A tryptophan in a short helix, followed a few residues later by a run of aspartates, marks the site on this target, a ParB/Sulfiredoxin domain-containing protein. The binder is a nanobody. All structures and binding outcomes here are computed, not measured.

Target: MGKTYSVDALLDLTRNTPVVDFDLKRVTWMIDDDYDVKRMRAADISVPIIVTQLPTGEWVTLDGYHRVIKAAWQEKRKTIPAKIVTPQMLKTL

Starting nanobody: EVQLVESGGGLVQPGGSLRLSCAASGRTLSDYLMGWFRQAPGKGRELVASISSRGGFTYYPDSVEGRFTISRDNAKRMVYLQMNSLRAEDTAVYYCAARERGGSNLGYQYWGQGTQVTVSS

Numbering is sequential along each chain, with no antibody scheme. Mutations are always in the binder, and each mutant is built on and compared with the reference, the best design so far. Initially, the target's W29 meets binder L47, Y59, R99 and Y108, while its D32, D33 and D34 loop faces CDR2 and CDR3.

Is the combination S53R, G102R and S104D expected to be affinity-enhancing or affinity-reducing?

Prediction: Neither, so the reference stays. In CDR2, R53 trades serine's side-chain hydrogen bonds for salt bridges with target D32 and D34. Binder R101 loses its bridge to D34, so the new pairing may largely replace an old one. In CDR3, R102 finds no lasting partner and position 104 only grazes the target.

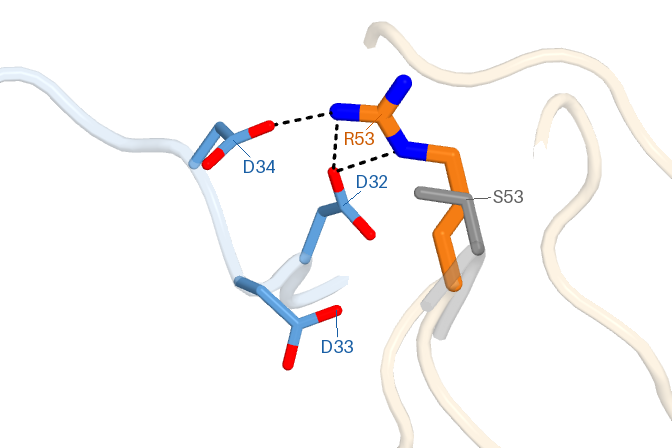
S53R beside target D32, D33 and D34, with the old side chain gray, the new one orange and the target's residues blue. Only one of the repeated predictions is pictured each time, with dashes for its possible hydrogen bonds; only those that persist from model to model count as bonds in the text.

Is the Y59W, G102R mutant expected to keep, gain or lose binding?

Prediction: A large gain, making it the reference. In CDR2, Y59 lay against target K25 and W29. The larger indole also reaches T28 and hydrogen-bonds to the K25 backbone. R102 now pairs with target D34, while binder R54 loses that partner. Fuller coverage of the helix is a plausible cause, but the mutations cannot be credited separately.

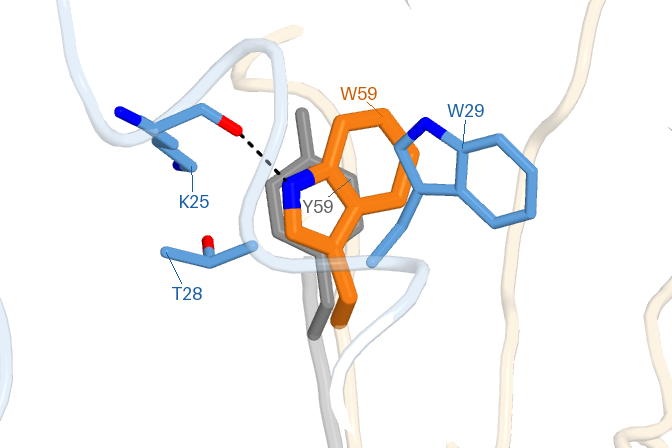
Y59W with target K25, T28 and W29.

Would the S53R, S104D, G107P mutant be preferred over the reference?

Prediction: No, the reference binds better. R53 again bridges target D32 and D34, and binder R101 again loses D34. Positions 104 and 107 remain peripheral, but binder L106 leaves target L54. Proline may restrict CDR3 unhelpfully, though its effect is not isolated.

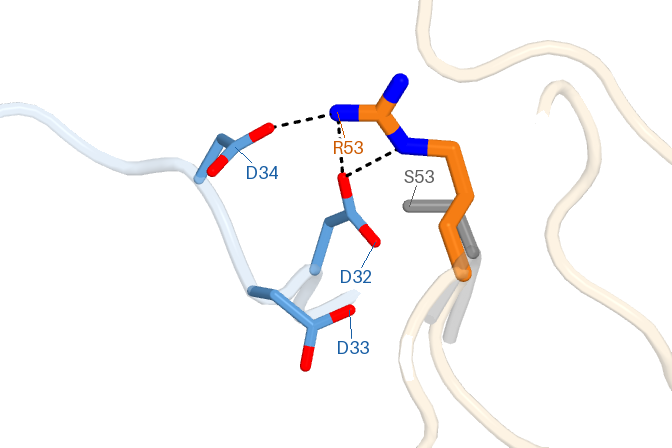
S53R with target D32, D33 and D34.

Are S52Y, F57W and W59F together expected to raise or lower affinity?

Prediction: Lower it. Y52 keeps serine's hydrogen bond to target D33, but W57 loses the contacts phenylalanine made with target I31 and Y35. F59 reaches target W73 yet gives up K25, having no ring NH to donate to its backbone. These CDR2 aromatics appear not to be interchangeable.

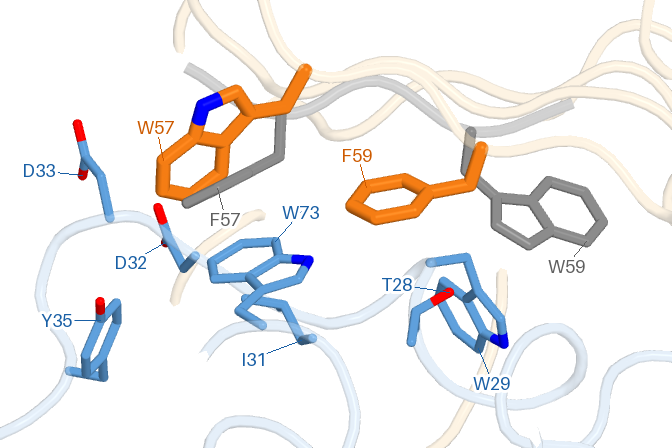
F57W and W59F with target T28, W29, I31, D32, D33, Y35 and W73.

Should the G56N, F57L, L106F, Y108R mutant keep, gain or lose binding?

Prediction: It loses heavily, and the pose shifts. N56 keeps the backbone bond to target D33, but the smaller L57 holds only target Y35 and W73. L106 lay against target M1, L54, V60 and L62, and Y108 against target W29; neither replacement makes a stable contact. Losing so much nonpolar packing probably unseats the binder.

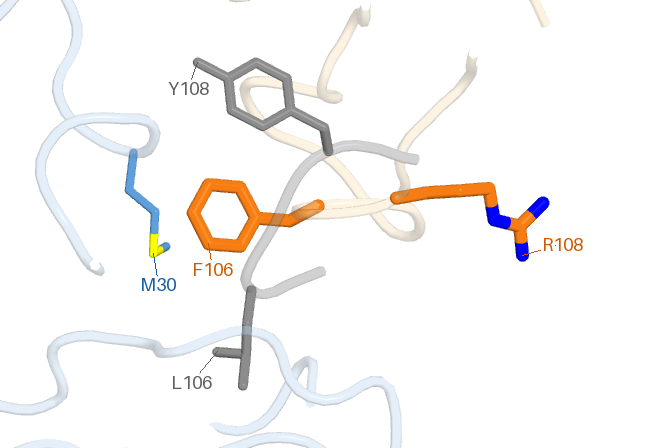
L106F and Y108R near target M30, with the old binder laid onto the new pose.

Would the G56K, L106W mutant engage the target better than the reference?

Prediction: No, it binds less well. K56 retains glycine's backbone bond to target D33 and adds packing there. W106 keeps target V60 and L62 but loses M1 and L54, and binder R99 leaves target W29. A bulky ring may fit this patch poorly.

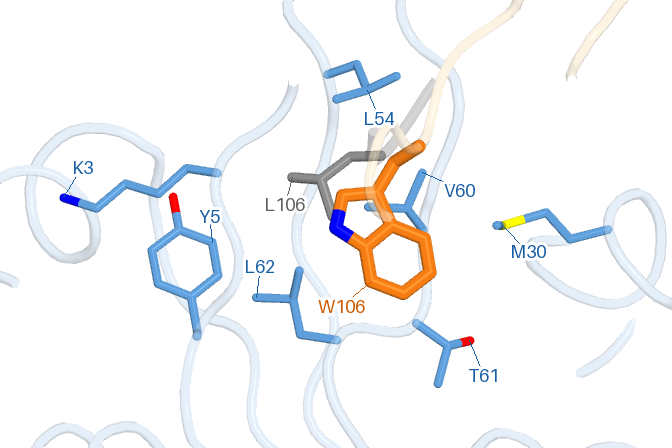
L106W among target K3, Y5, M30, L54, V60, T61 and L62.

Is R54L with S104D expected to be affinity-enhancing or affinity-reducing?

Prediction: Neither. In CDR2, leucine makes the same backbone bond and packing with target D33 that arginine did, and position 104 still only brushes the target's N-terminus. R54 has no salt bridge in this reference, which may be why its charge is dispensable.

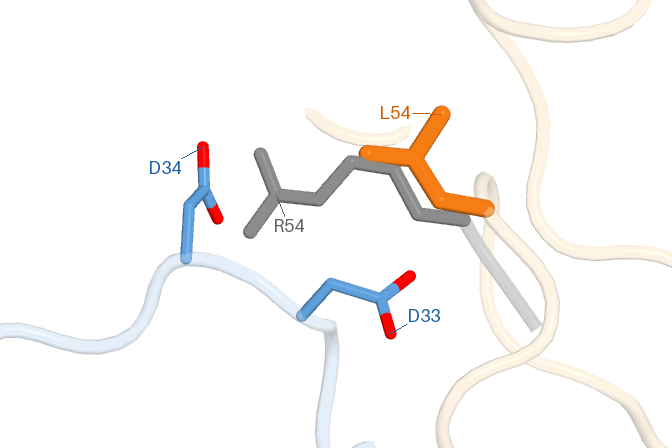
R54L beside target D33 and D34.

Is the D31T, S104N mutant likely to keep, gain or lose binding?

Prediction: It keeps about the same binding. Position 31, in CDR1, has no consistent contact before or after, and N104 is as marginal as serine. Neither seems close enough to matter.

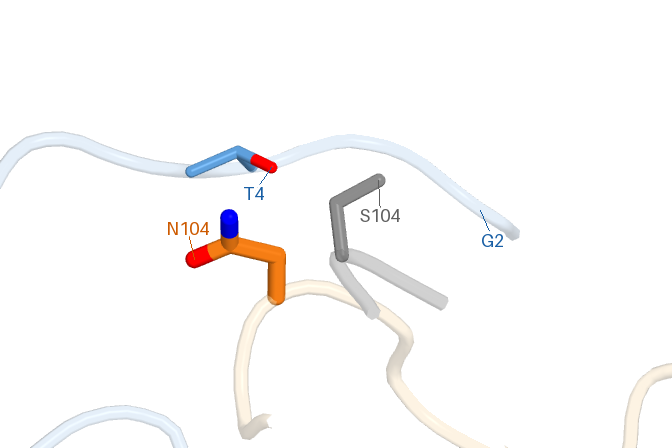
S104N near target G2 and T4.

Would the S53R, R54L, Y108M mutant be preferred over the reference?

Prediction: Yes, it binds better and becomes the reference. R53 bridges target D32 and D34, while L54 preserves the contacts with D33. In CDR3, flexible, nonpolar M108 packs against target W29 as tyrosine did and adds a backbone hydrogen bond to target E58. Binder L33 also reaches W29, although L106 leaves target V60 and L62. S53R and R54L brought no gain in earlier combinations, so either methionine or this particular grouping may be responsible.

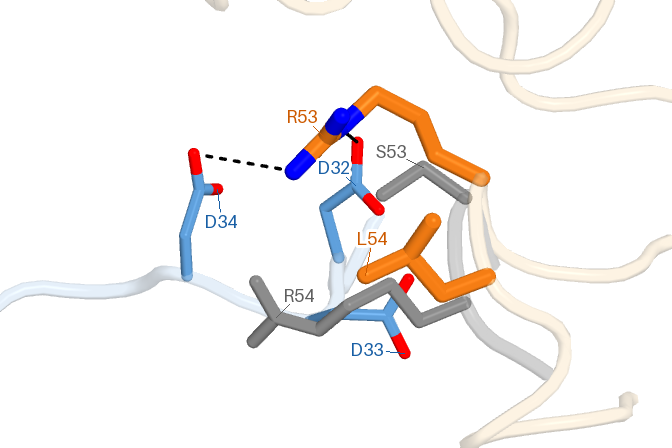
S53R and R54L with target D32, D33 and D34.

Are S104D and L106V expected to strengthen or weaken binding?

Prediction: Neither. D104 loses serine's faint contacts, and the shorter V106 gives up leucine's packing on target Y5, only skimming M1 and V60. This part of CDR3 seems to contribute little in the current reference.

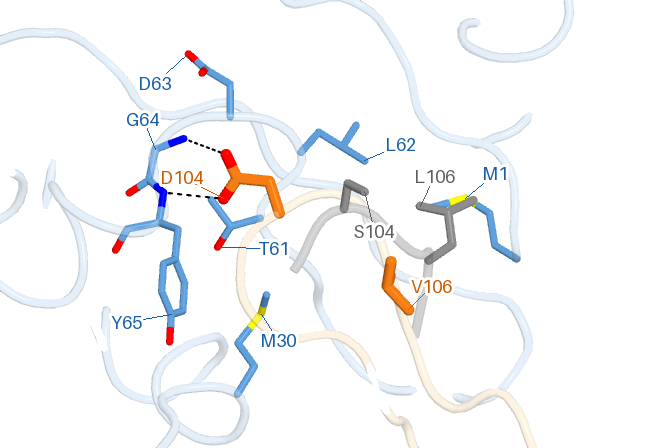
L106V and S104D near target M1, M30 and the stretch from T61 to Y65.

Should the R53H, G55S, G56K, L106I mutant keep, gain or lose binding?

Prediction: It gains and becomes the reference. H53 gives up arginine's salt bridges to hydrogen-bond and pack with target D33, which K56 also leans against. S55, like glycine, hardly meets D33, and I106 trades target Y5 for glancing contacts. Binder R99 leaves target W29 to bridge D32 and bond to the M30 backbone. The gain may come from dividing the aspartates more effectively between CDR2 and CDR3.

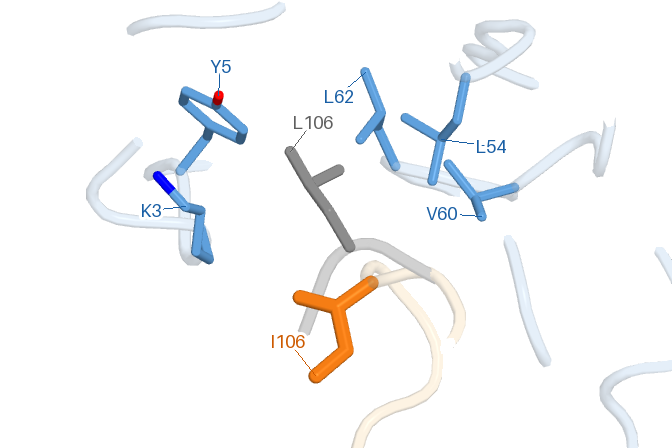
L106I among target K3, Y5, L54, V60 and L62.

Would the S52R, H53Y mutant engage the target better than the reference?

Prediction: No, the reference binds better. R52 abandons serine's bond to target D33 for contacts with I31 and D32, and Y53 keeps none of histidine's hold. Binder L54 and K56 also lose their backbone bonds to D33. The larger side chains probably pry CDR2 away from that aspartate.

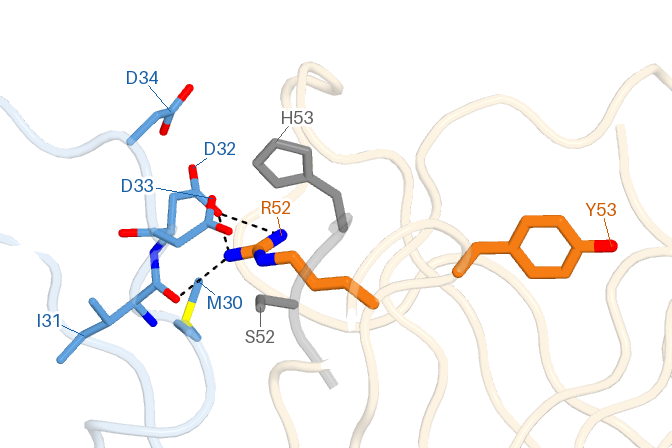
S52R and H53Y with target M30 through D34.

Is the combination H53S, W59Y and R102N expected to be affinity-enhancing or affinity-reducing?

Prediction: Strongly reducing. S53 still hydrogen-bonds to the acidic loop, but Y59 loses target T28 and the bond to the K25 backbone. Neutral N102 loses arginine's links to target D32 and D34, and binder R99 releases M30 and D32. Weakening the helix and loop contacts together likely explains the size of the drop.

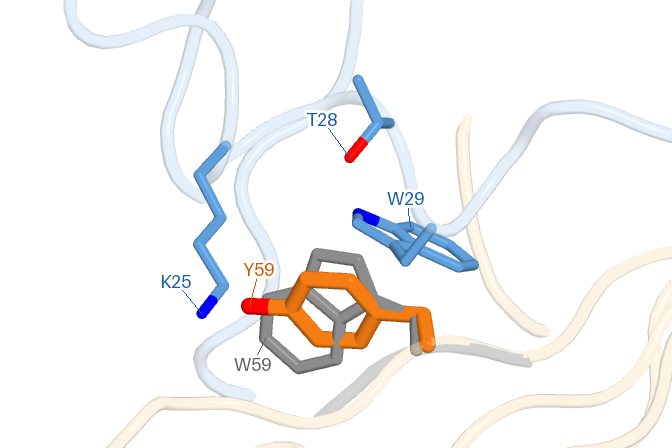
W59Y with target K25, T28 and W29.

Is the S55D, S104R mutant likely to keep, gain or lose binding?

Prediction: It keeps about the same binding. D55, like serine, stays at the fringe of target D33. R104 reaches target Y65 but brings its positive charge near target R39, so packing and repulsion may cancel.

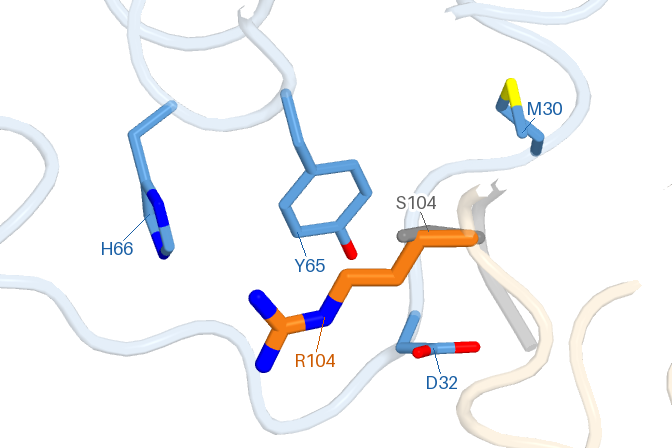
S104R near target M30, D32, Y65 and H66.

Would the S50Y, R102G mutant be preferred over the reference?

Prediction: No, it binds far less well. In CDR2, Y50 still touches target W29 but loses serine's bond to its backbone, and binder L33 loses target W29 and M30. G102 forfeits arginine's contacts with target D32 and D34. Crowding at the helix and lost charge pairing could both contribute.

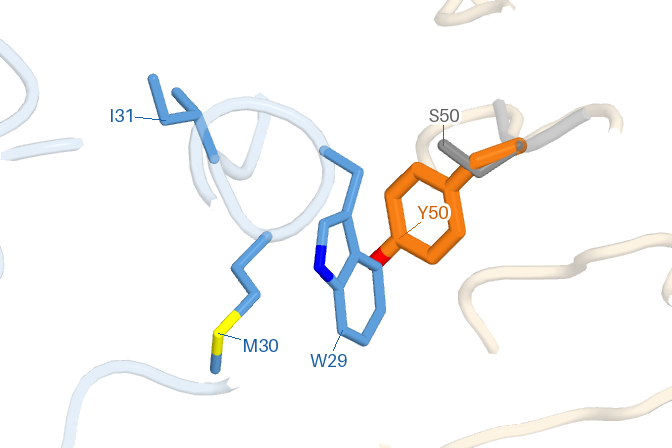
S50Y with target W29, M30 and I31.

Are L54F, K56N, R99H and S104G together expected to raise or lower affinity?

Prediction: Lower it. F54 and N56 both still hydrogen-bond to target D33, and G104 remains peripheral. The shorter, mostly neutral H99 loses arginine's salt bridge to target D32 and its bond to the M30 backbone. That is the likeliest cause, though it is not tested alone.

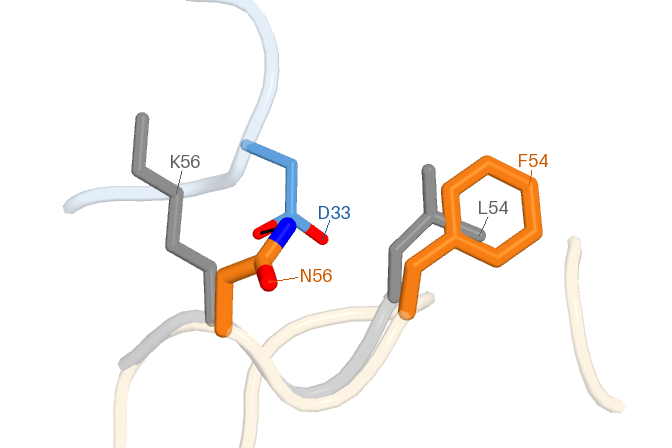
K56N and L54F beside target D33.

The best design overall is the R53H, G55S, G56K, L106I mutant, predicted to bind far better than the start. Relative to the starting nanobody, it carries S53H, R54L, G55S, G56K, Y59W, G102R, L106I and Y108M.

Final nanobody: EVQLVESGGGLVQPGGSLRLSCAASGRTLSDYLMGWFRQAPGKGRELVASISHLSKFTWYPDSVEGRFTISRDNAKRMVYLQMNSLRAEDTAVYYCAARERRGSNIGMQYWGQGTQVTVSS

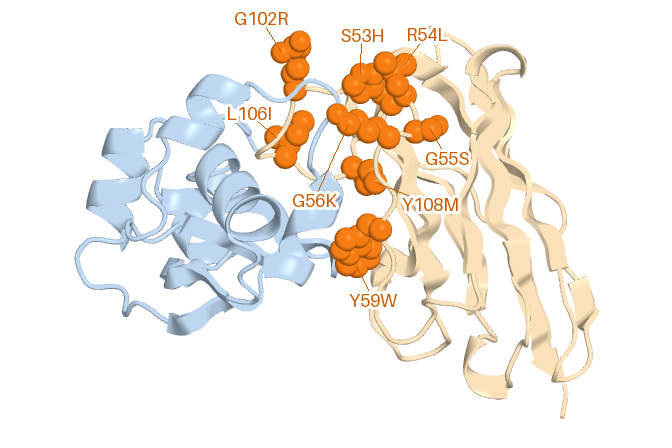
The final complex, with the target pale blue, the binder pale orange and side chains that differ from the start as orange spheres.

The predictions favor a binder that covers the target's helix and holds its acidic loop, although every mutant combines mutations and individual roles are inferred. At the helix, they favor tryptophan at binder 59 across target K25, T28 and W29, a small serine at 50, and nonpolar L33, L47 and M108 around W29. Framework D62 and E65 complement target K25, and binder F57 spans target I31, Y35 and W73.

At the loop, they favor binder S52, H53 and the CDR2 backbone hydrogen-bonding to target D33, with CDR3 arginines at 99, 101 and 102 pairing with target D32 and D34. Binder positions 31, 54, 55 and 104 appear tolerant. The changes to avoid, each seen only in combinations predicted to bind less well, are bulky side chains at binder 50 and 52, tyrosine at 53, aromatics at 106, proline at 107, arginine at 108, replacing F57 or W59, and removing arginine from 99 or 102.